Antibody edits against a bacterial phosphopantetheine-binding protein

Target sequence: PRTPVEEILTQVWEQVLGIERVGIHDNFFELGGDSLLSIQVIAKAHQAGVQLTPKQMFQHQTIADLATVADTTGAIQAEQGLVVGSLAVRGIEDCLF

Starting antibody Fv, numbered sequentially along each chain: VH: QVQLVQSGAEVKKPGSSVKVSCKASGGSISSSFVSWVRQAPGQGLEWMGWIMPDVRNTNYAQKFQGRVIITADESSNTAYMELNSLKSEDTAVYYCAKDDDDLYSPSDPYDFLVLAIWGQGTMVTVSS VL: DIVLTQTPLSLPVSLGDQASISCRSSQSLLFIDGIYLLHWYLQKPGQSPKLLIYKASDRASGVPDRFSGSGSGTDFTLKISRVEAEDLGVYFCSQGLDHMKPTFGAGTKLELK

Every structure and binding effect here is a computer prediction, not a measurement.

Problem. The template, meaning the best design so far, is at first the starting antibody. Indicate whether heavy p.Phe33Asp/p.Asp99Gln raises, lowers, or preserves predicted binding to the target.

Solution. It lowers predicted binding, so the template stays. Heavy Phe33 in CDR-H1 packs against target Pro54, Lys55 and Phe58, and heavy Asp99 in CDR-H3 forms a salt bridge with Lys55. Neither replacement makes steady contact. The pose shifts, and although heavy Asp54 now pairs with Lys55, heavy Ser31 and Asp101 release it. Either the missing ring or the missing charge could be responsible.

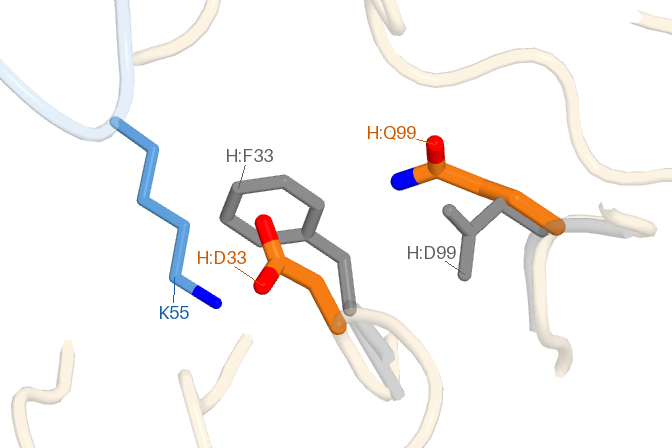
Heavy p.Phe33Asp/p.Asp99Gln near target Lys55, with the old binder overlaid on the new pose, old side chains gray, new ones orange and target residues blue. Here and below, any dashes link polar atoms that lie close in one sampled model; the text goes by what most predictions agree on, which may be fewer bonds.

Problem. Would you expect heavy p.Ser31Arg/p.Asp99Gly to help this binder engage the target?

Solution. No, it should greatly hinder engagement. In the template, the backbone of heavy Ser31 and the carboxylate of heavy Asp99 both hold target Lys55. The variant has no reliable pose, but removing an acid and adding a base near a lysine is plausibly unfavourable.

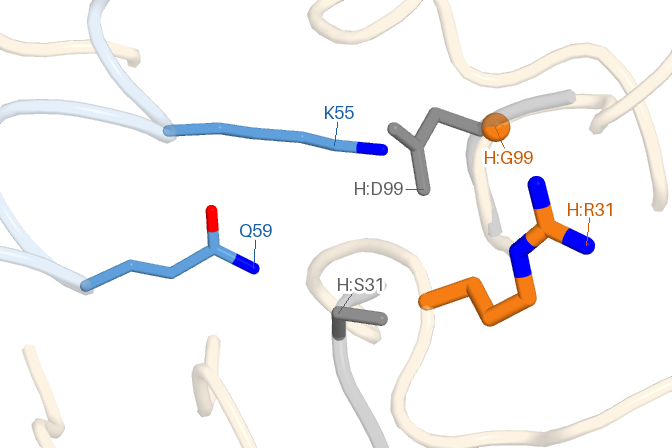
Heavy p.Ser31Arg/p.Asp99Gly overlaid on the template's pose, with target Lys55 and Gln59.

Problem. How is the predicted thermodynamic favourability of binding affected by heavy p.Phe33Trp?

Solution. It goes up sharply in the model, and this design becomes the template. Tryptophan covers target Pro54, Lys55 and Phe58, as phenylalanine does, but the pose shifts. Heavy Asp111 gains hydrogen bonds to target Thr53 and the Lys55 backbone, and light Phe31 reaches Pro54. Heavy Val55 and Asn57 stop packing on target Phe58, and heavy Tyr104 leaves Thr53. The larger ring probably seats the antibody better on this patch.

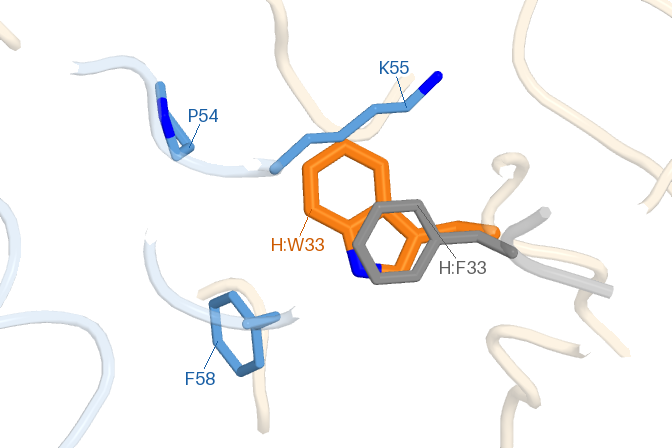
Heavy p.Phe33Trp with target Pro54, Lys55 and Phe58.

Problem. Is heavy p.Asp99Glu predicted to be a gain-of-affinity substitution?

Solution. No, it greatly reduces predicted affinity. Glutamate keeps the salt bridge to target Lys55, so the contacts do not explain the loss. Its extra methylene may fit poorly at this position in CDR-H3.

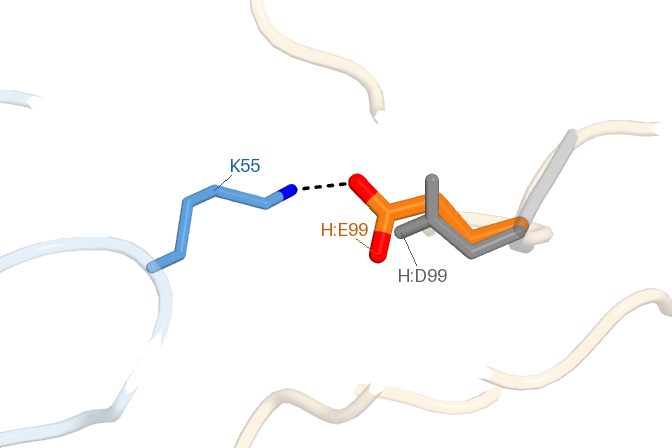
Heavy p.Asp99Glu with target Lys55.

Problem. Is the heavy p.Asn57Arg/light p.His99Leu variant expected to keep, gain or lose binding to the target?

Solution. It is expected to lose binding. Heavy Asn57 in CDR-H2 only grazes the target, whereas arginine packs against target Phe29 and Phe58. In CDR-L3, light Leu99 keeps histidine's backbone hydrogen bond to target Ser35 but trades Pro54 and Phe58 for Ile39. Light Phe31 also leaves Pro54. Thinner cover on that proline may outweigh the new packing, though neither edit can be singled out.

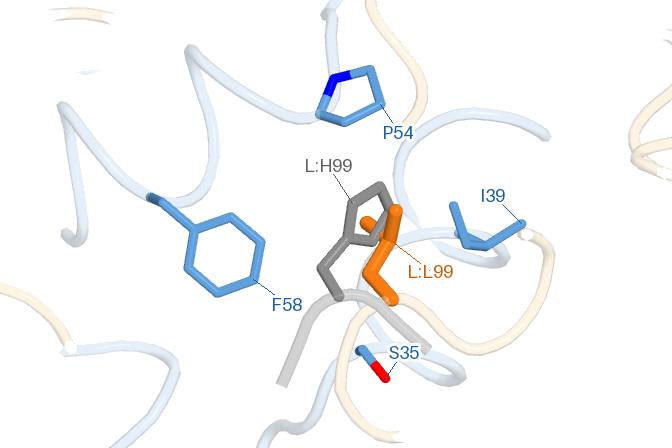
Light p.His99Leu with target Ser35, Ile39, Pro54 and Phe58.

Problem. Does heavy p.Ser32Asp reduce predicted binding to the target?

Solution. Yes, the predicted reduction is large. Heavy Ser32 only brushes target Lys55, and aspartate makes no lasting contact. Heavy Phe112 reaches target Pro54, but light Phe31 leaves it, and heavy Asp111 loses its bonds to Thr53 and the Lys55 backbone. A charge next to heavy Trp33 may disturb the seating of that ring.

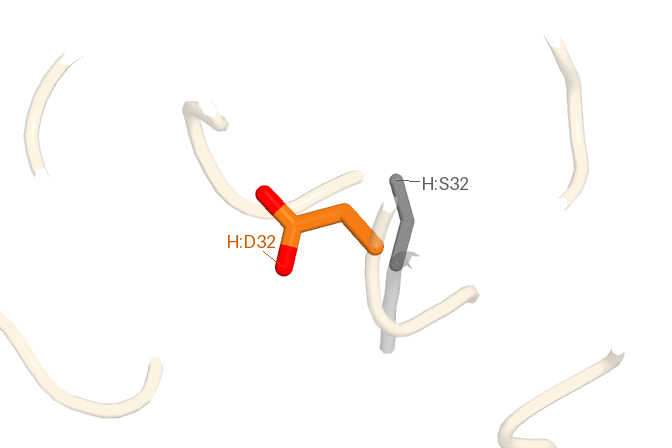
Heavy p.Ser32Asp, with the old binder overlaid on the new pose and no target residue near enough to draw.

Problem. Indicate whether light p.Leu30Arg/p.Asp98Tyr raises, lowers, or preserves predicted binding.

Solution. It lowers predicted binding substantially. Light position 30 in CDR-L1 has no steady target contact either way. Light Asp98 in CDR-L3 hydrogen-bonds to target Ser35 and packs against Leu36, while tyrosine does neither. As the pose shifts, heavy Val55 and Asn57 return to target Phe58, but the light chain loses packing on Leu36 and Pro54. The lost aspartate is a plausible cause, although the arginine may contribute.

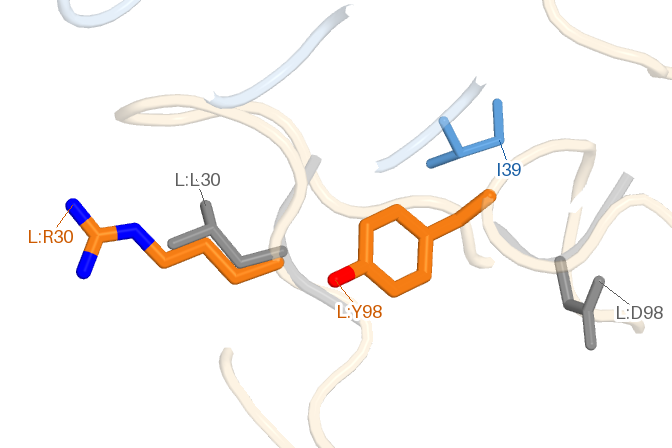
Light p.Leu30Arg/p.Asp98Tyr near target Ile39, with the old binder overlaid on the new pose.

Problem. Would you expect light p.Leu97Thr to help this binder engage the target?

Solution. No, it should hinder engagement considerably. Light Leu97 rests on Leu36 and Ile39, a hydrophobic patch on a target helix. Threonine, shorter and more polar, makes no steady contact, and neighbouring light Asp98 lets go of target Ser35 and Leu36. New packing on target Pro54 and His46 does not compensate, suggesting that leucine anchors this part of CDR-L3.

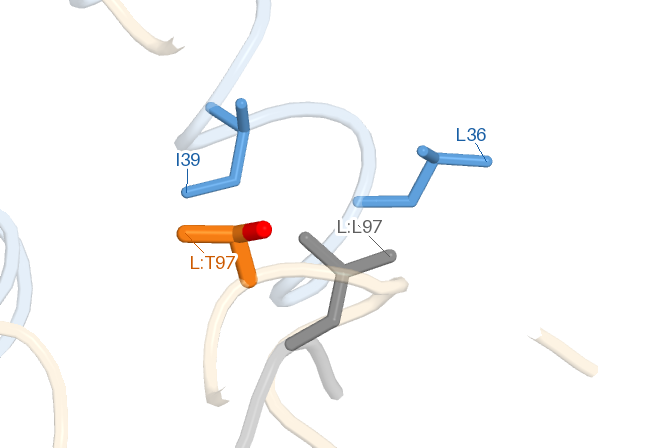
Light p.Leu97Thr with target Leu36 and Ile39.

Problem. How is the predicted thermodynamic favourability of binding affected by heavy p.Asp54Glu/p.Tyr104Ser?

Solution. It goes down steeply in the model. Heavy Glu54 in CDR-H2 keeps aspartate's hydrogen bond to target Gln59, while serine gives up heavy Tyr104's faint contact with Lys55. Heavy Met52 also leaves Gln59, and heavy Asp111 loses its bonds to Thr53 and the Lys55 backbone. The longer acid or the missing ring may unsettle these neighbours.

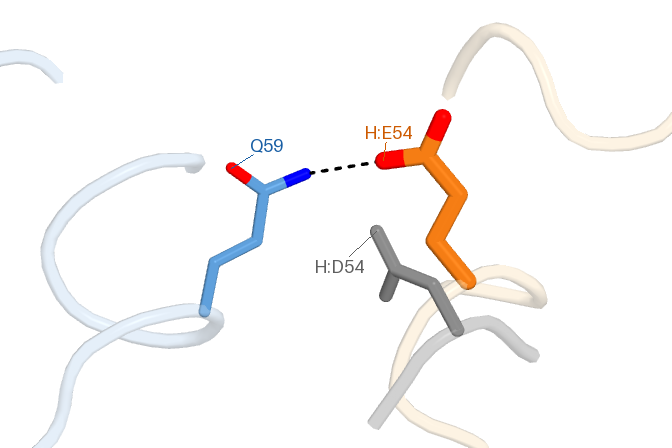
Heavy p.Asp54Glu with target Gln59.

Problem. Is heavy p.Trp50Leu/light p.Phe31Asp predicted to give a gain of affinity?

Solution. No, predicted affinity falls a long way. In the template, heavy Trp50 packs against target Phe58, and light Phe31 against Ile39 and Pro54. The variant cannot be placed with confidence. It removes two aromatic rings from nonpolar surfaces and substitutes a charge for one, so either edit could be costly.

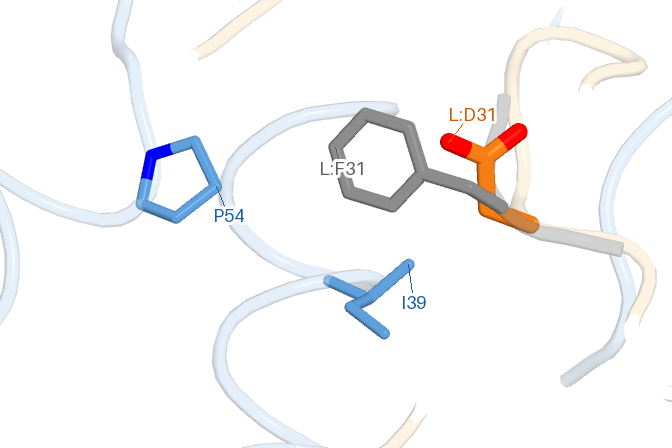
Light p.Phe31Asp overlaid on the template's pose, with target Ile39 and Pro54.

Problem. Is the heavy p.Asp54Ala variant expected to keep, gain or lose binding?

Solution. It is expected to lose much of its binding. Alanine cannot make heavy Asp54's side-chain hydrogen bond to target Gln59, and the antibody adopts a different pose. That bond probably helps orient CDR-H2, although the earlier design with glutamate shows that keeping it is no guarantee.

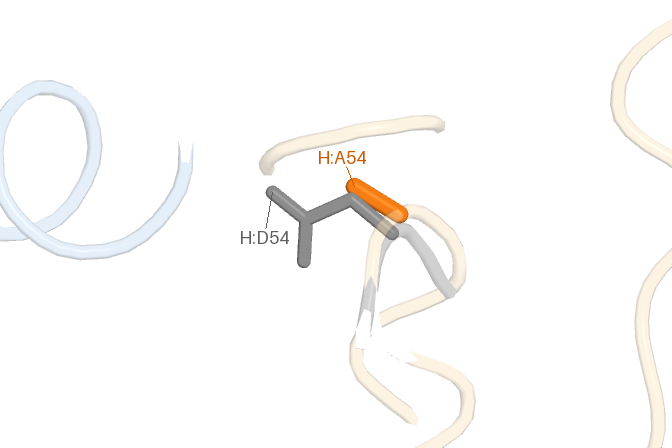
Heavy p.Asp54Ala, with the old binder overlaid on the new pose and no target residue near enough to draw.

Problem. Does heavy p.Asp99Gln alone reduce predicted binding?

Solution. Yes, it reduces predicted binding heavily. The neutral amide cannot form a salt bridge with target Lys55, it makes no steady contact, and the pose changes. Together with the glutamate result, this suggests that heavy position 99 needs both a negative charge and aspartate's short reach.

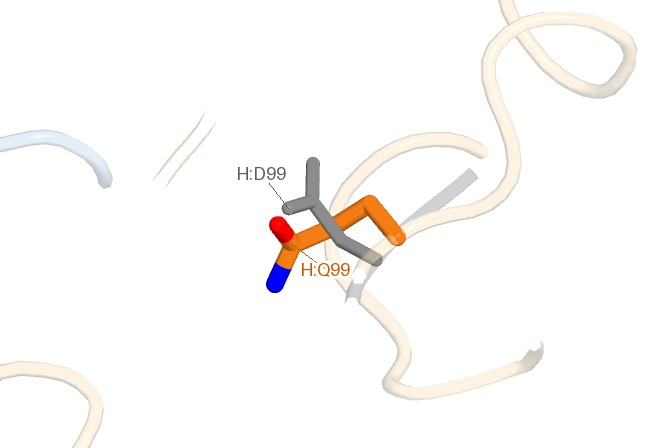
Heavy p.Asp99Gln, with the old binder overlaid on the new pose and no target residue near enough to draw.

Problem. Indicate whether heavy p.Ser31Lys/p.Met52Gln raises, lowers, or preserves predicted binding.

Solution. It lowers predicted binding by a wide margin. Heavy Lys31 keeps the backbone hydrogen bond to target Lys55. Heavy Met52 packs against target Lys55, Phe58 and Gln59, but the more polar glutamine only skims them. Heavy Asp101 loses its salt bridge to Lys55, heavy Asp54 its bond to Gln59, and light Met100 its bond to Ser35. Looser packing and an added positive charge are both possible causes.

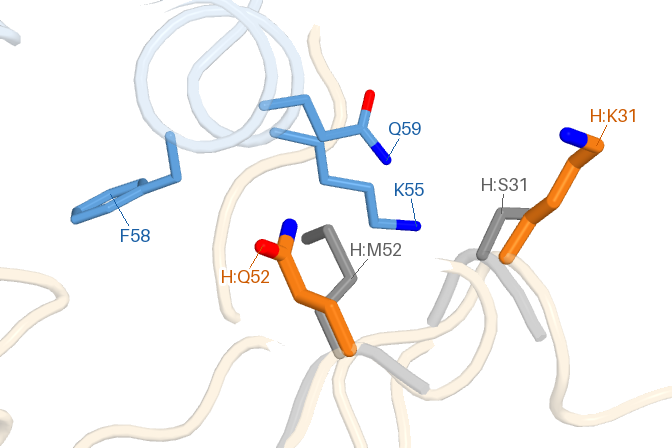
Heavy p.Ser31Lys/p.Met52Gln with target Lys55, Phe58 and Gln59, the old binder overlaid on the new pose.

Problem. Would you expect light p.Phe31Ser/p.Asp98Glu to help this binder engage the target?

Solution. No, it should severely hinder engagement. Serine removes the ring that covers target Ile39 and Pro54, and glutamate lengthens the acid that bonds to Ser35 beside Leu36. No dependable pose emerges. Both designs lacking light Phe31 end this way, which hints that the ring matters, though each carries a second edit.

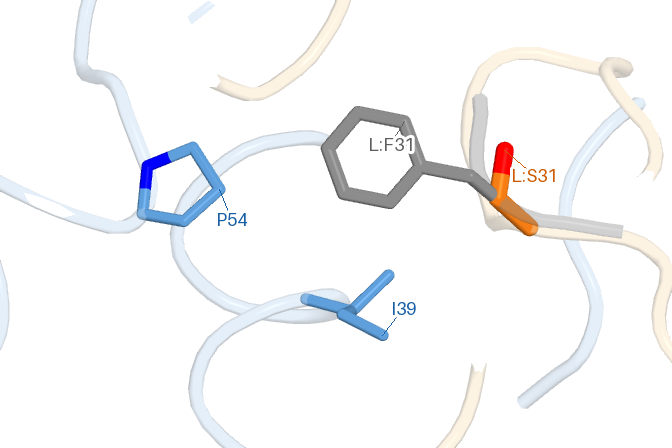
Light p.Phe31Ser overlaid on the template's pose, with target Ile39 and Pro54.

Problem. How is the predicted thermodynamic favourability of binding affected by light p.Ser28Leu/p.Met100Gln?

Solution. It goes up in the model, and both edits enter the template. Light position 28 makes no steady contact before or after. Light Gln100 retains methionine's packing on target Phe29, Asp34, Ser35 and Phe58, but the hydrogen bond listed for its own backbone gives way to one reaching the backbone of Ser35. Heavy Asn57 gains a bond to the target Phe58 backbone, and heavy Tyr110 packs on His46. An amide seems suited to this partly polar site, though an indirect effect of the leucine is possible.

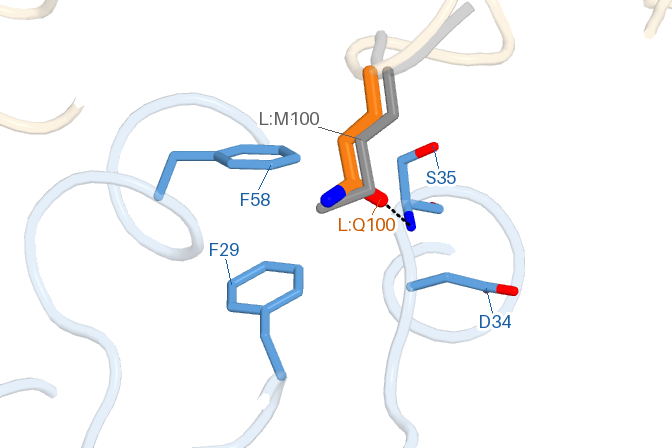
Light p.Met100Gln with target Phe29, Asp34, Ser35 and Phe58.

Problem. Is heavy p.Ser31Asn/light p.His99Ile predicted to give a gain of affinity?

Solution. Yes, predicted affinity improves, and this design becomes the template. Heavy Asn31 keeps the backbone hydrogen bond to target Lys55 and adds a bond to Gln59, plausibly through its longer, neutral side chain. Light Ile99 keeps the backbone bond to target Ser35 and, unlike the earlier leucine, stays on Phe58, although it leaves Pro54. The credit cannot be divided between the edits.

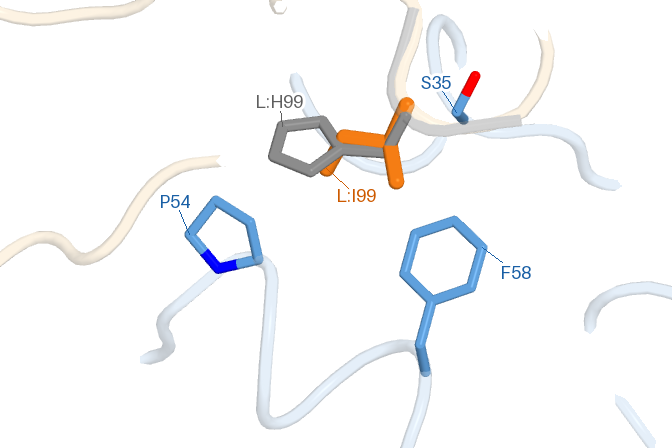
Light p.His99Ile with target Ser35, Pro54 and Phe58.

Problem. Is the light p.Gln100Phe variant expected to keep, gain or lose binding?

Solution. It is expected to lose a great deal, so the template stays. In this template, light Gln100 hydrogen-bonds to target Ser35 both through its own backbone and to the serine's backbone. Phenylalanine still packs against target Phe29, Asp34, Ser35 and Phe58 but loses these bonds. The site seems to prefer a flexible side chain, like methionine or glutamine, that leaves room for bonding to Ser35.

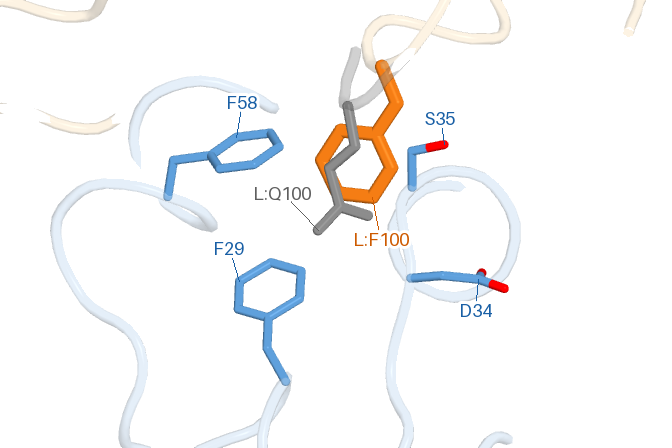
Light p.Gln100Phe with target Phe29, Asp34, Ser35 and Phe58.

The best design overall carries heavy p.Ser31Asn/p.Phe33Trp and light p.Ser28Leu/p.His99Ile/p.Met100Gln. It has a confidently modelled interface and is predicted to bind far better than the starting antibody.

Its sequence is: VH: QVQLVQSGAEVKKPGSSVKVSCKASGGSISNSWVSWVRQAPGQGLEWMGWIMPDVRNTNYAQKFQGRVIITADESSNTAYMELNSLKSEDTAVYYCAKDDDDLYSPSDPYDFLVLAIWGQGTMVTVSS VL: DIVLTQTPLSLPVSLGDQASISCRSSQLLLFIDGIYLLHWYLQKPGQSPKLLIYKASDRASGVPDRFSGSGSGTDFTLKISRVEAEDLGVYFCSQGLDIQKPTFGAGTKLELK

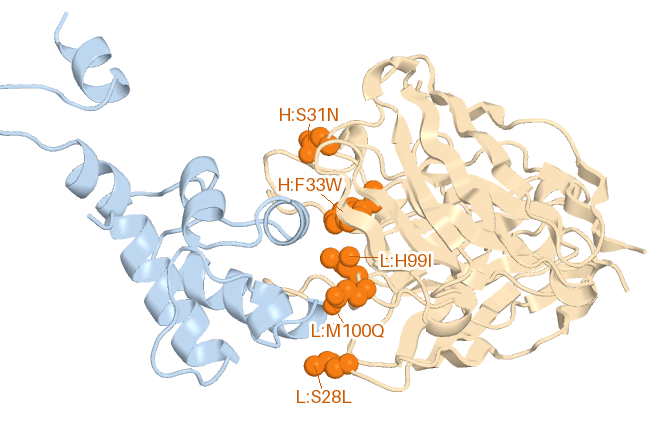
The final complex, with the target pale blue, the binder pale orange and side chains that differ from the start as orange spheres.

Around target Pro54, Lys55 and Phe58, the predictions favour broad nonpolar cover: tryptophan at heavy 33, supported by heavy Trp50 and Met52. They also favour short acids around Lys55, above all heavy Asp99, with heavy Asp101 and Asp111 alongside. Target Gln59 suits hydrogen-bonding partners such as heavy Asp54 and Asn31.

On the light chain, the predictions favour hydrophobic Leu97 and Phe31 against the target helix bearing Leu36 and Ile39, and hydrogen bonds to target Ser35 from Asp98, the Ile99 backbone and Gln100. They argue against lengthening or neutralising heavy Asp99, truncating heavy Asp54, placing an acid at heavy 32, swapping light Leu97 for a small polar residue, or putting phenylalanine at light 100. Less certainly, since these edits come in pairs, they disfavour a positive charge at heavy 31 and the removal of aromatic rings from the interface.